# Fitting an Antibody to the Charged Surface of a CBS Domain Protein

A surface that mixes acidic, basic and nonpolar groups poses a difficult chemical problem. A binder must replace the water it strips from each charge while fitting the uncharged patches in between. Here the surface belongs to a CBS domain-containing protein from Gammaproteobacteria, and the binder is an antibody Fv.

Target sequence: MTRAGLKVRDYLTRSVITVTPETEITRAVSMLIGNDVSGLVVTDGADHVLGILTERDCIRTATQSGYFDELGGPVSDFMSAPAISVSPDDDLVEIAMRFVDSKYRRFPVVENGRLVGIICRRDVLRALLRSPWFAQPGL

Starting design: VH: EVQLQQSGPELVKPGASVKISCKTSGYTSTDYNMYWVKQSLGKSLEWIGGNDPYQGKITYKQFFKGKATLTVDKSSSTAYMELRSLTSEDSAVYYCAREGFRPRRVMAFWGQGTSVTVSS VL: DIVMTQSQKFMSTSVGDRVSVTCKSSQNVYKLLAWYQQKPGQSPKALIYSAKRRLSGVPDHFTGSGSGTDFTLTISNVQSADLAEYFCQQYLGEVMTFGGGTKLEIK

The two are predicted to dock like this:
């Protein structure tokens, strides 16, 4: 049996934490921690996705800059670009496999060139909990 | 010190293929992007494509799709570019280049270049 | 693709002069612009990133400026060692592109 009924649009999160390329990295780190998210979508402020800044990107910065005091700078210096994104019409099972195969914990969801949400590993797990083989009486 | 060592010059016939190697030595990480650049005699730099090993993404400029194939052998720290169906317009110096720590996507380290000559 | 234009193909100058190399992009690239120097017979060398920031080891007589679509590399107190070709490059787009280059000649 196919899982053709499970679409990203039904499990995405529409409230997305975003920054611009000019956002200072220290502010971006504060936003990651303060919002308890593992990544921020970098946009031009008009919902066009330019990249993604992850916790890993920020940690790499700290570990690689130990010889110099050039800490700080714009998000655009450190972000992953271009961002790997997904469509609201994508099959959620295929997205789950992409999470297994990549080190990213979330993907921007883009429709008609514009950011419409984010899909993360937790969203995939939420969909699995609602499936028949995960449902159990009396949890 | 990061150094990129490319394979030697190639003289080939039209229609043939070549595979250029680019070996990284010094302190390196497999997470940095590797880029390839073409420079025909007396002409500008032309970006061919890049390999992002962390995202697992390979990007090509449209013209080079089907012409160039980028691969990496992590065990030997060597990147490769294969060019196929060569014509005289492919005669150029080809560079590999690696992004730096800050910023990403700027080619901070360059190979010495590999001259490819396609003779009729 | 984002087109990068360096309208000045050649520039002649004298030691001690101040020279400006210009670069225009076909669309807003914010400050995601790098400058490269290529001396005769050598590989390119990155000089400037983020439009104005020098890479480590780059002399301070190289100054970058601009944002959006218009960018300038300024070489103050030009030295004979600055004989080279200079290229701009945008790194905003999925496909990165170079300008056509500007050859600096020293009289």

Binder residues are marked HC (heavy chain) or LC (light chain), and unmarked residues belong to the target. Numbering runs sequentially along each chain. Each mutant is built on the template, the best design so far. All structures and outcomes are computed predictions that have not been tested by experiment.

## The light chain rim

The LC Glu94Tyr mutant is predicted to bind the target about as well as the template. In CDR-L3, the glutamate rests against Pro82, and the larger tyrosine also reaches Ile84. This added nonpolar contact brings no evident benefit, so the glutamate stays.

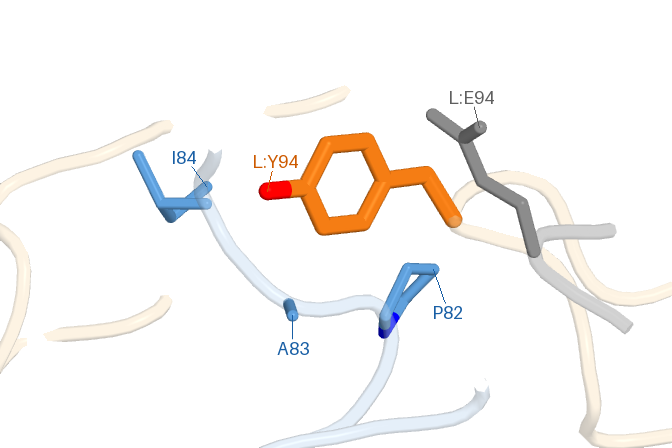
LC Glu94Tyr beside Pro82, Ala83 and Ile84, with the old side chain gray, the new one orange and target residues blue. Each close-up shows one of several predicted models, with close polar atoms joined by dashes; the description keeps to bonds found in a majority of the models.

The binder carrying LC Arg53Tyr underperforms the template in predicted binding. The CDR-L2 arginine only grazes Pro74 and Asp77, but tyrosine finds no stable contact, and HC Tyr54 loses touch with Tyr104. A positive charge near Asp77 may help even without a salt bridge. The arginine is retained.

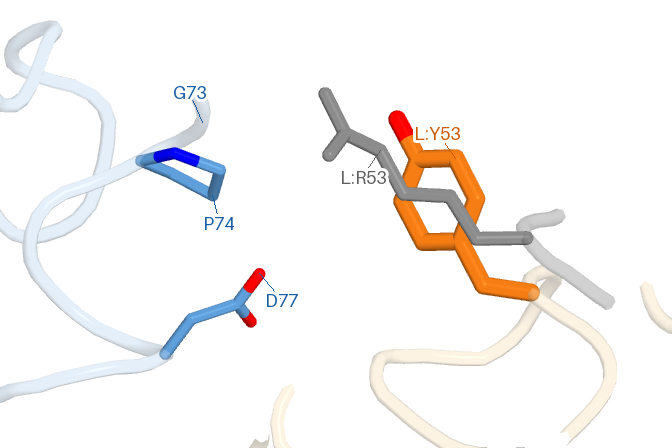
LC Arg53Tyr with the target's Gly73, Pro74 and Asp77.

## The heavy chain loops

In the HC Gly100Ser mutant, the binder's modelled hold on the target is stronger. Neither residue at this CDR-H3 position makes a lasting target contact. Elsewhere, backbone hydrogen bonds appear between HC Asp31 and Arg60 and between HC Tyr54 and Lys103, while HC Tyr54 leaves Tyr104, HC Gln55 leaves Ile84, and HC Arg104 loses its hydrogen bond to Ser80. Serine is less flexible than glycine and may act indirectly by restraining the loop. This mutant becomes the template.

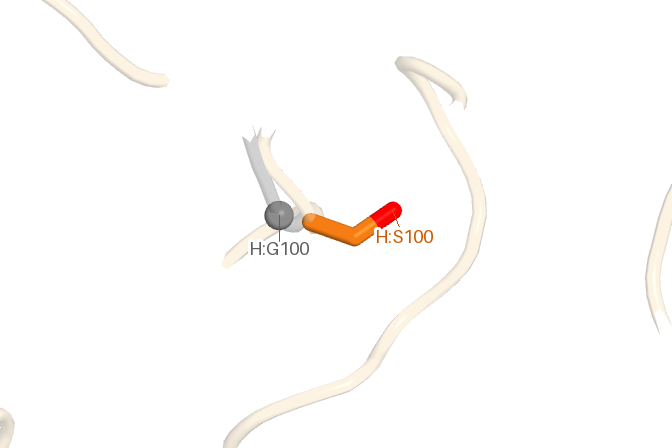
HC Gly100Ser, with no target residue near enough to be drawn.

Given HC Arg104Gly, binding is expected to be greatly diminished. Although it lies near the like charge of Arg60, this CDR-H3 arginine forms a salt bridge with Asp57 and a backbone-to-backbone hydrogen bond with Asp77. Glycine merely brushes Asp77, and the bond between HC Asp31 and Arg60 also disappears. Both the missing charge pair and a looser backbone probably contribute, and the mutation is discarded.

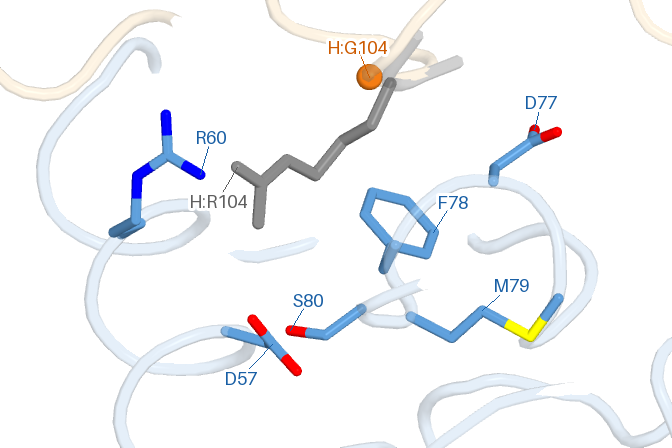
HC Arg104Gly among the target's Asp57, Arg60, Asp77, Phe78 and Ser80.

The predicted affinity conferred by HC Gln55Tyr exceeds that of the template. In CDR-H2, glutamine lies against Lys103 and Tyr104 and hydrogen-bonds to the Lys103 backbone. Tyrosine gives up that bond but keeps both neighbors. A broad ring plausibly suits the lysine's methylene groups and the adjacent aromatic side chain better than a flexible amide does. The mutation is carried forward.

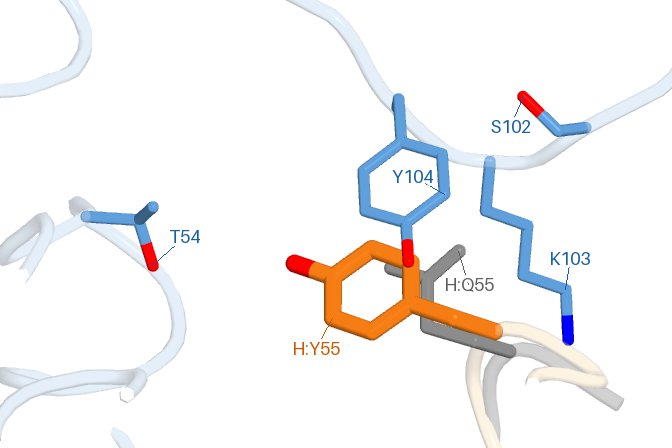
HC Gln55Tyr beside the target's Lys103 and Tyr104.

## The flanks around Ala81 and Lys103

The binder with HC Arg105Tyr and LC Tyr30Trp is expected to bind far less avidly than the template. In CDR-H3, tyrosine preserves the arginine's packing and hydrogen bond to the Ala81 backbone, and adds Ser80. In CDR-L1, tryptophan preserves the hydrogen bond to Asp44 and the packing against Asp44 and Leu50, and adds His48. LC Leu32 also settles against Met79. These contacts do not explain the decline, and neither mutation is kept.

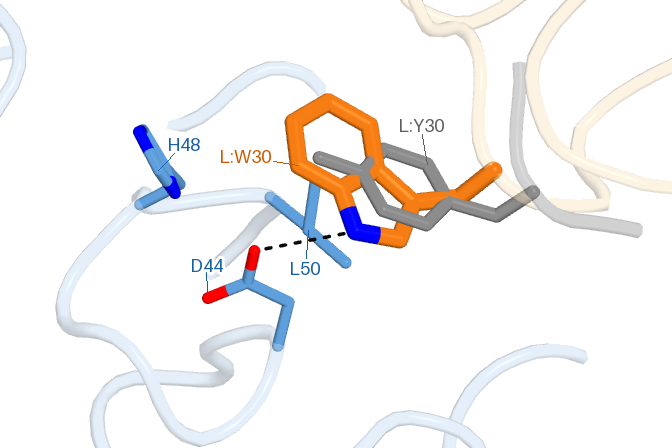
LC Tyr30Trp with the target's Asp44, His48 and Leu50.

All told, the HC Tyr55Asn mutant is predicted to bind more weakly. Asparagine still meets Tyr104 but no longer lies against Lys103. Together with the glutamine result, this suggests that the position rewards a side chain broad enough to cover both. The template keeps its tyrosine.

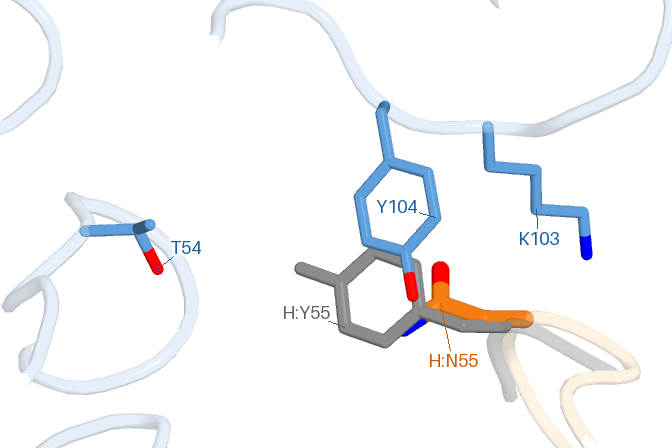
HC Tyr55Asn near the target's Thr54, Lys103 and Tyr104.

A binder carrying HC Arg105Trp and LC Tyr30His falls far short of the template in computed binding. The original residues engage Ala81 and the Asp44 and Leu50 patch, respectively, but the mutant cannot be placed reliably on the target, so its contacts are unknown. A bulky ring may be unwelcome at HC position 105, although both aromatic replacements come with a change at LC position 30. The template stands.

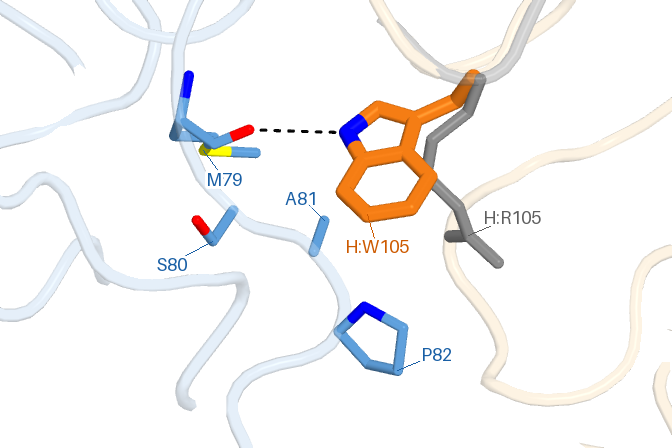
HC Arg105Trp alongside target residues Met79 through Pro82.

With HC Arg105Lys and LC Tyr49Trp together, the predicted hold on the target is weaker. Lysine conserves the positive charge, the packing against Ala81 and the hydrogen bond to its backbone. In the framework, tryptophan presses against Asp77, which tyrosine only skims. The contacts offer no clear cause, and the pair is set aside.

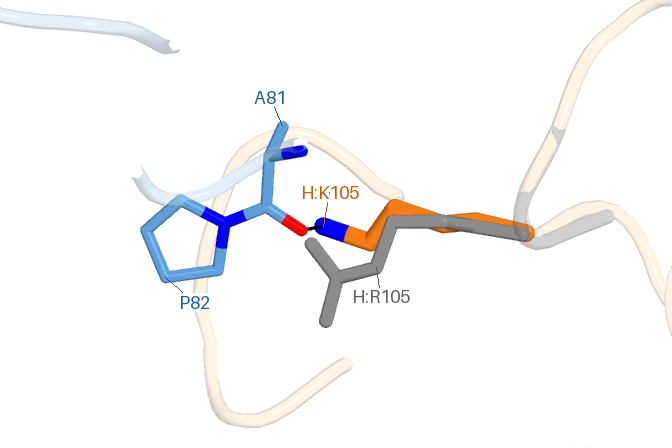
HC Arg105Lys next to the target's Ala81 and Pro82.

Given HC Tyr54Leu and HC Tyr55Glu, expected binding is sharply diminished. The two CDR-H2 tyrosines together cover Arg56, Lys103 and Tyr104. Leucine retains the Arg56 packing and makes a backbone hydrogen bond with Lys103, while glutamate forms a salt bridge with Arg56. The new polar bonds apparently cannot replace ring packing against Lys103 and Tyr104, though the blame cannot be divided between the mutations. Both tyrosines stay.

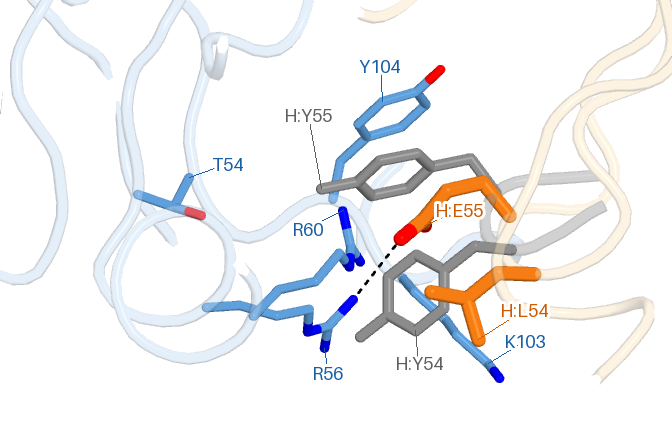
HC Tyr54Leu and HC Tyr55Glu with the target's Arg56, Arg60, Lys103 and Tyr104.

## The Asp77 region and its surroundings

The computed affinity conferred by HC Arg102Glu trails that of the template by a wide margin. This CDR-H3 arginine forms a salt bridge with Asp77, lies against Asp77 and Phe78, and hydrogen-bonds to the Gly72 backbone. The mutant has no dependable bound structure. Glutamate would presumably repel Asp77 and could not donate the hydrogen bond, and it is not adopted.

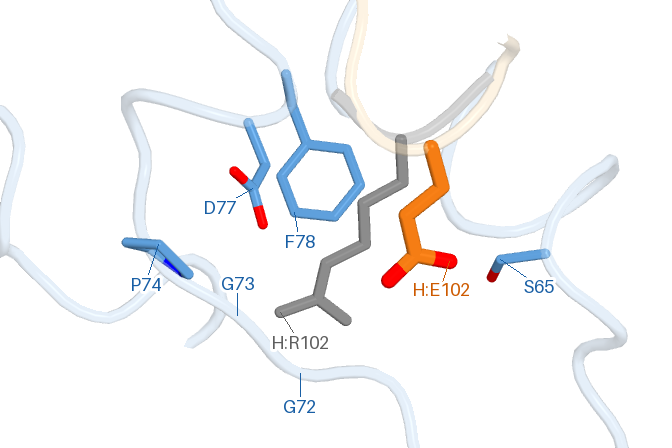
HC Arg102Glu near the target's Gly72, Asp77 and Phe78.

The binder with HC Arg104Asn and LC Leu92Lys is predicted to bind less avidly than the template. Asparagine keeps the backbone bond to Asp77, touches Phe78 and hydrogen-bonds to the backbones of Phe78 and Met79, but loses the Asp57 salt bridge. In CDR-L3, lysine trades a faint contact with Leu50 for one with Pro82. The missing salt bridge is shared with the glycine mutant and is a likely cause, although the lysine may contribute. Neither mutation is retained.

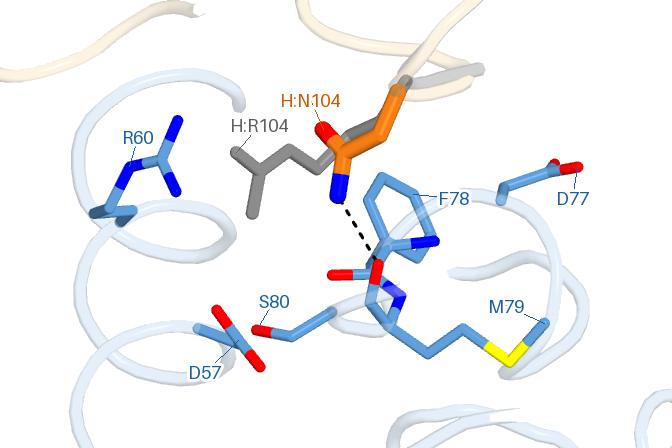
HC Arg104Asn among the target's Asp57, Asp77, Phe78 and Met79.

Overall, the mutant combining HC Phe101Pro and LC Leu32Ala is predicted to bind more strongly. In CDR-H3, phenylalanine rests on Thr61 and Gln64, which proline scarcely reaches. In CDR-L1, leucine grazes Ser76 and Met79, and alanine only Ser76.

Neighboring contacts also shift. HC Arg104 regains its hydrogen bond to Ser80, LC Tyr30 exchanges its Asp44 hydrogen bond for packing against Pro21 and Glu22, and HC Arg102 loses its packing and salt bridge with Asp77. That bridge therefore seems dispensable, even though charge reversal is poorly tolerated. A stiffer loop and reduced bulk may let the Fv seat differently, but neither mutation can be credited alone. Both enter the template.

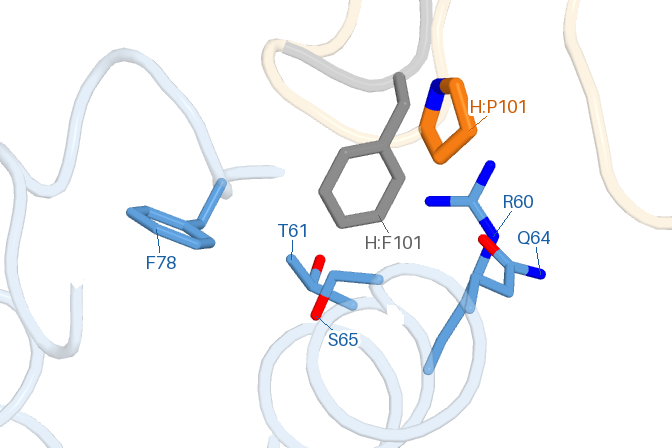
HC Phe101Pro with the target's Arg60, Thr61, Gln64 and Phe78.

In the HC Lys57Tyr mutant, the modelled hold on the target is essentially unchanged. The CDR-H2 lysine contacts Ile84, and tyrosine covers Pro82 as well. As with LC Glu94Tyr, further coverage of this patch seems to add little, so the lysine remains.

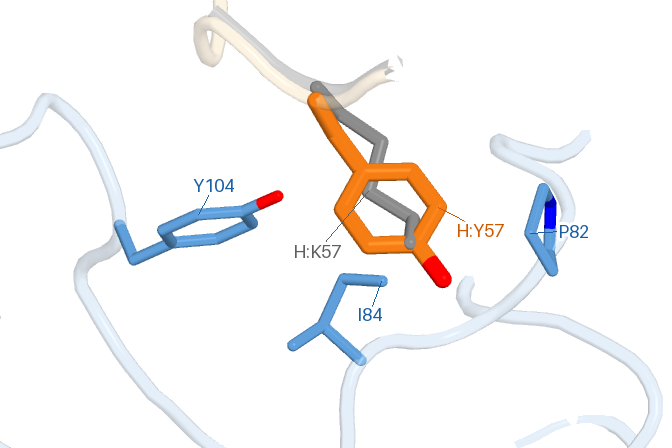
HC Lys57Tyr beside the target's Pro82, Ile84 and Tyr104.

Given LC Tyr91Lys, binding is expected to be diminished. The CDR-L3 tyrosine hydrogen-bonds to Asp77, whereas lysine forms a salt bridge there and bonds to the Ser76 backbone. HC Pro101 also gains contact with Tyr67, and HC Arg105 a hydrogen bond to the Ala81 backbone. The added contacts do not account for the loss, but dehydrating a flexible, charged side chain may cost more than they return. The tyrosine is kept.

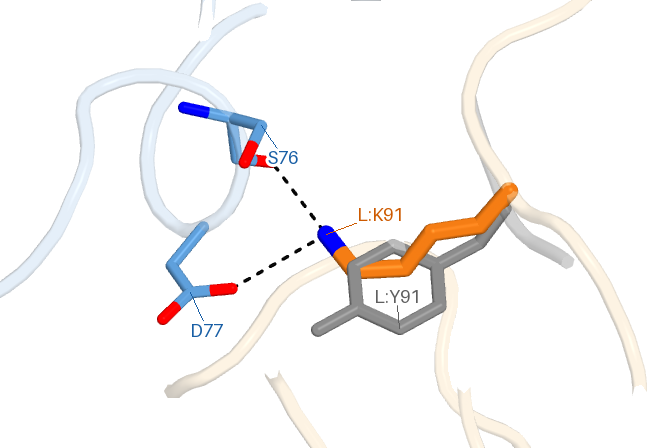
LC Tyr91Lys with the target's Ser76 and Asp77.

## The whole interface

The best design carries HC Gln55Tyr, HC Gly100Ser, HC Phe101Pro and LC Leu32Ala. It is predicted to bind far better than the starting design, and its interface is modelled with confidence.

Final design: VH: EVQLQQSGPELVKPGASVKISCKTSGYTSTDYNMYWVKQSLGKSLEWIGGNDPYYGKITYKQFFKGKATLTVDKSSSTAYMELRSLTSEDSAVYYCARESPRPRRVMAFWGQGTSVTVSS VL: DIVMTQSQKFMSTSVGDRVSVTCKSSQNVYKALAWYQQKPGQSPKALIYSAKRRLSGVPDHFTGSGSGTDFTLTISNVQSADLAEYFCQQYLGEVMTFGGGTKLEIK

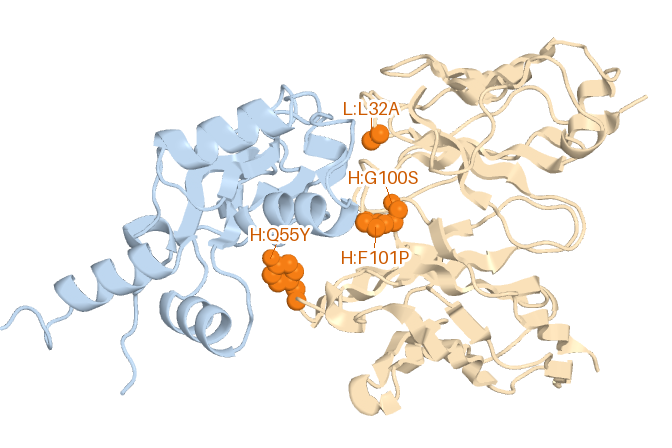
The final complex, with the target pale blue, the binder pale orange and side chains that differ from the start as orange spheres.

The predictions favor a basic CDR-H3. HC Arg104 pairs with Asp57 and bonds to Ser80 and the Asp77 backbone, while HC Arg102 engages Gly72 and Phe78. HC Arg105, beside Ala81, also seems worth preserving, although its replacements are seen only in double mutants. The loop fares better with serine at HC position 100, and with proline at HC position 101 when accompanied by alanine at LC position 32.

Around this loop, the favored design meets Arg56 and Arg60 with the acids HC Asp31 and HC Glu99, and offers Asp77 neutral hydrogen bonds from LC Ser50 and LC Tyr91. LC Arg53 bonds to the Gly72 backbone, and the rings of HC Tyr54 and HC Tyr55 cover Arg56, Lys103 and Tyr104.

The predictions argue against removing or reversing the CDR-H3 charges, shrinking the CDR-H2 aromatics, or placing lysine at LC position 91. Extra rings near Pro82 and Ile84 bring no clear gain, and on this surface a longer list of contacts is a poor guide to predicted affinity.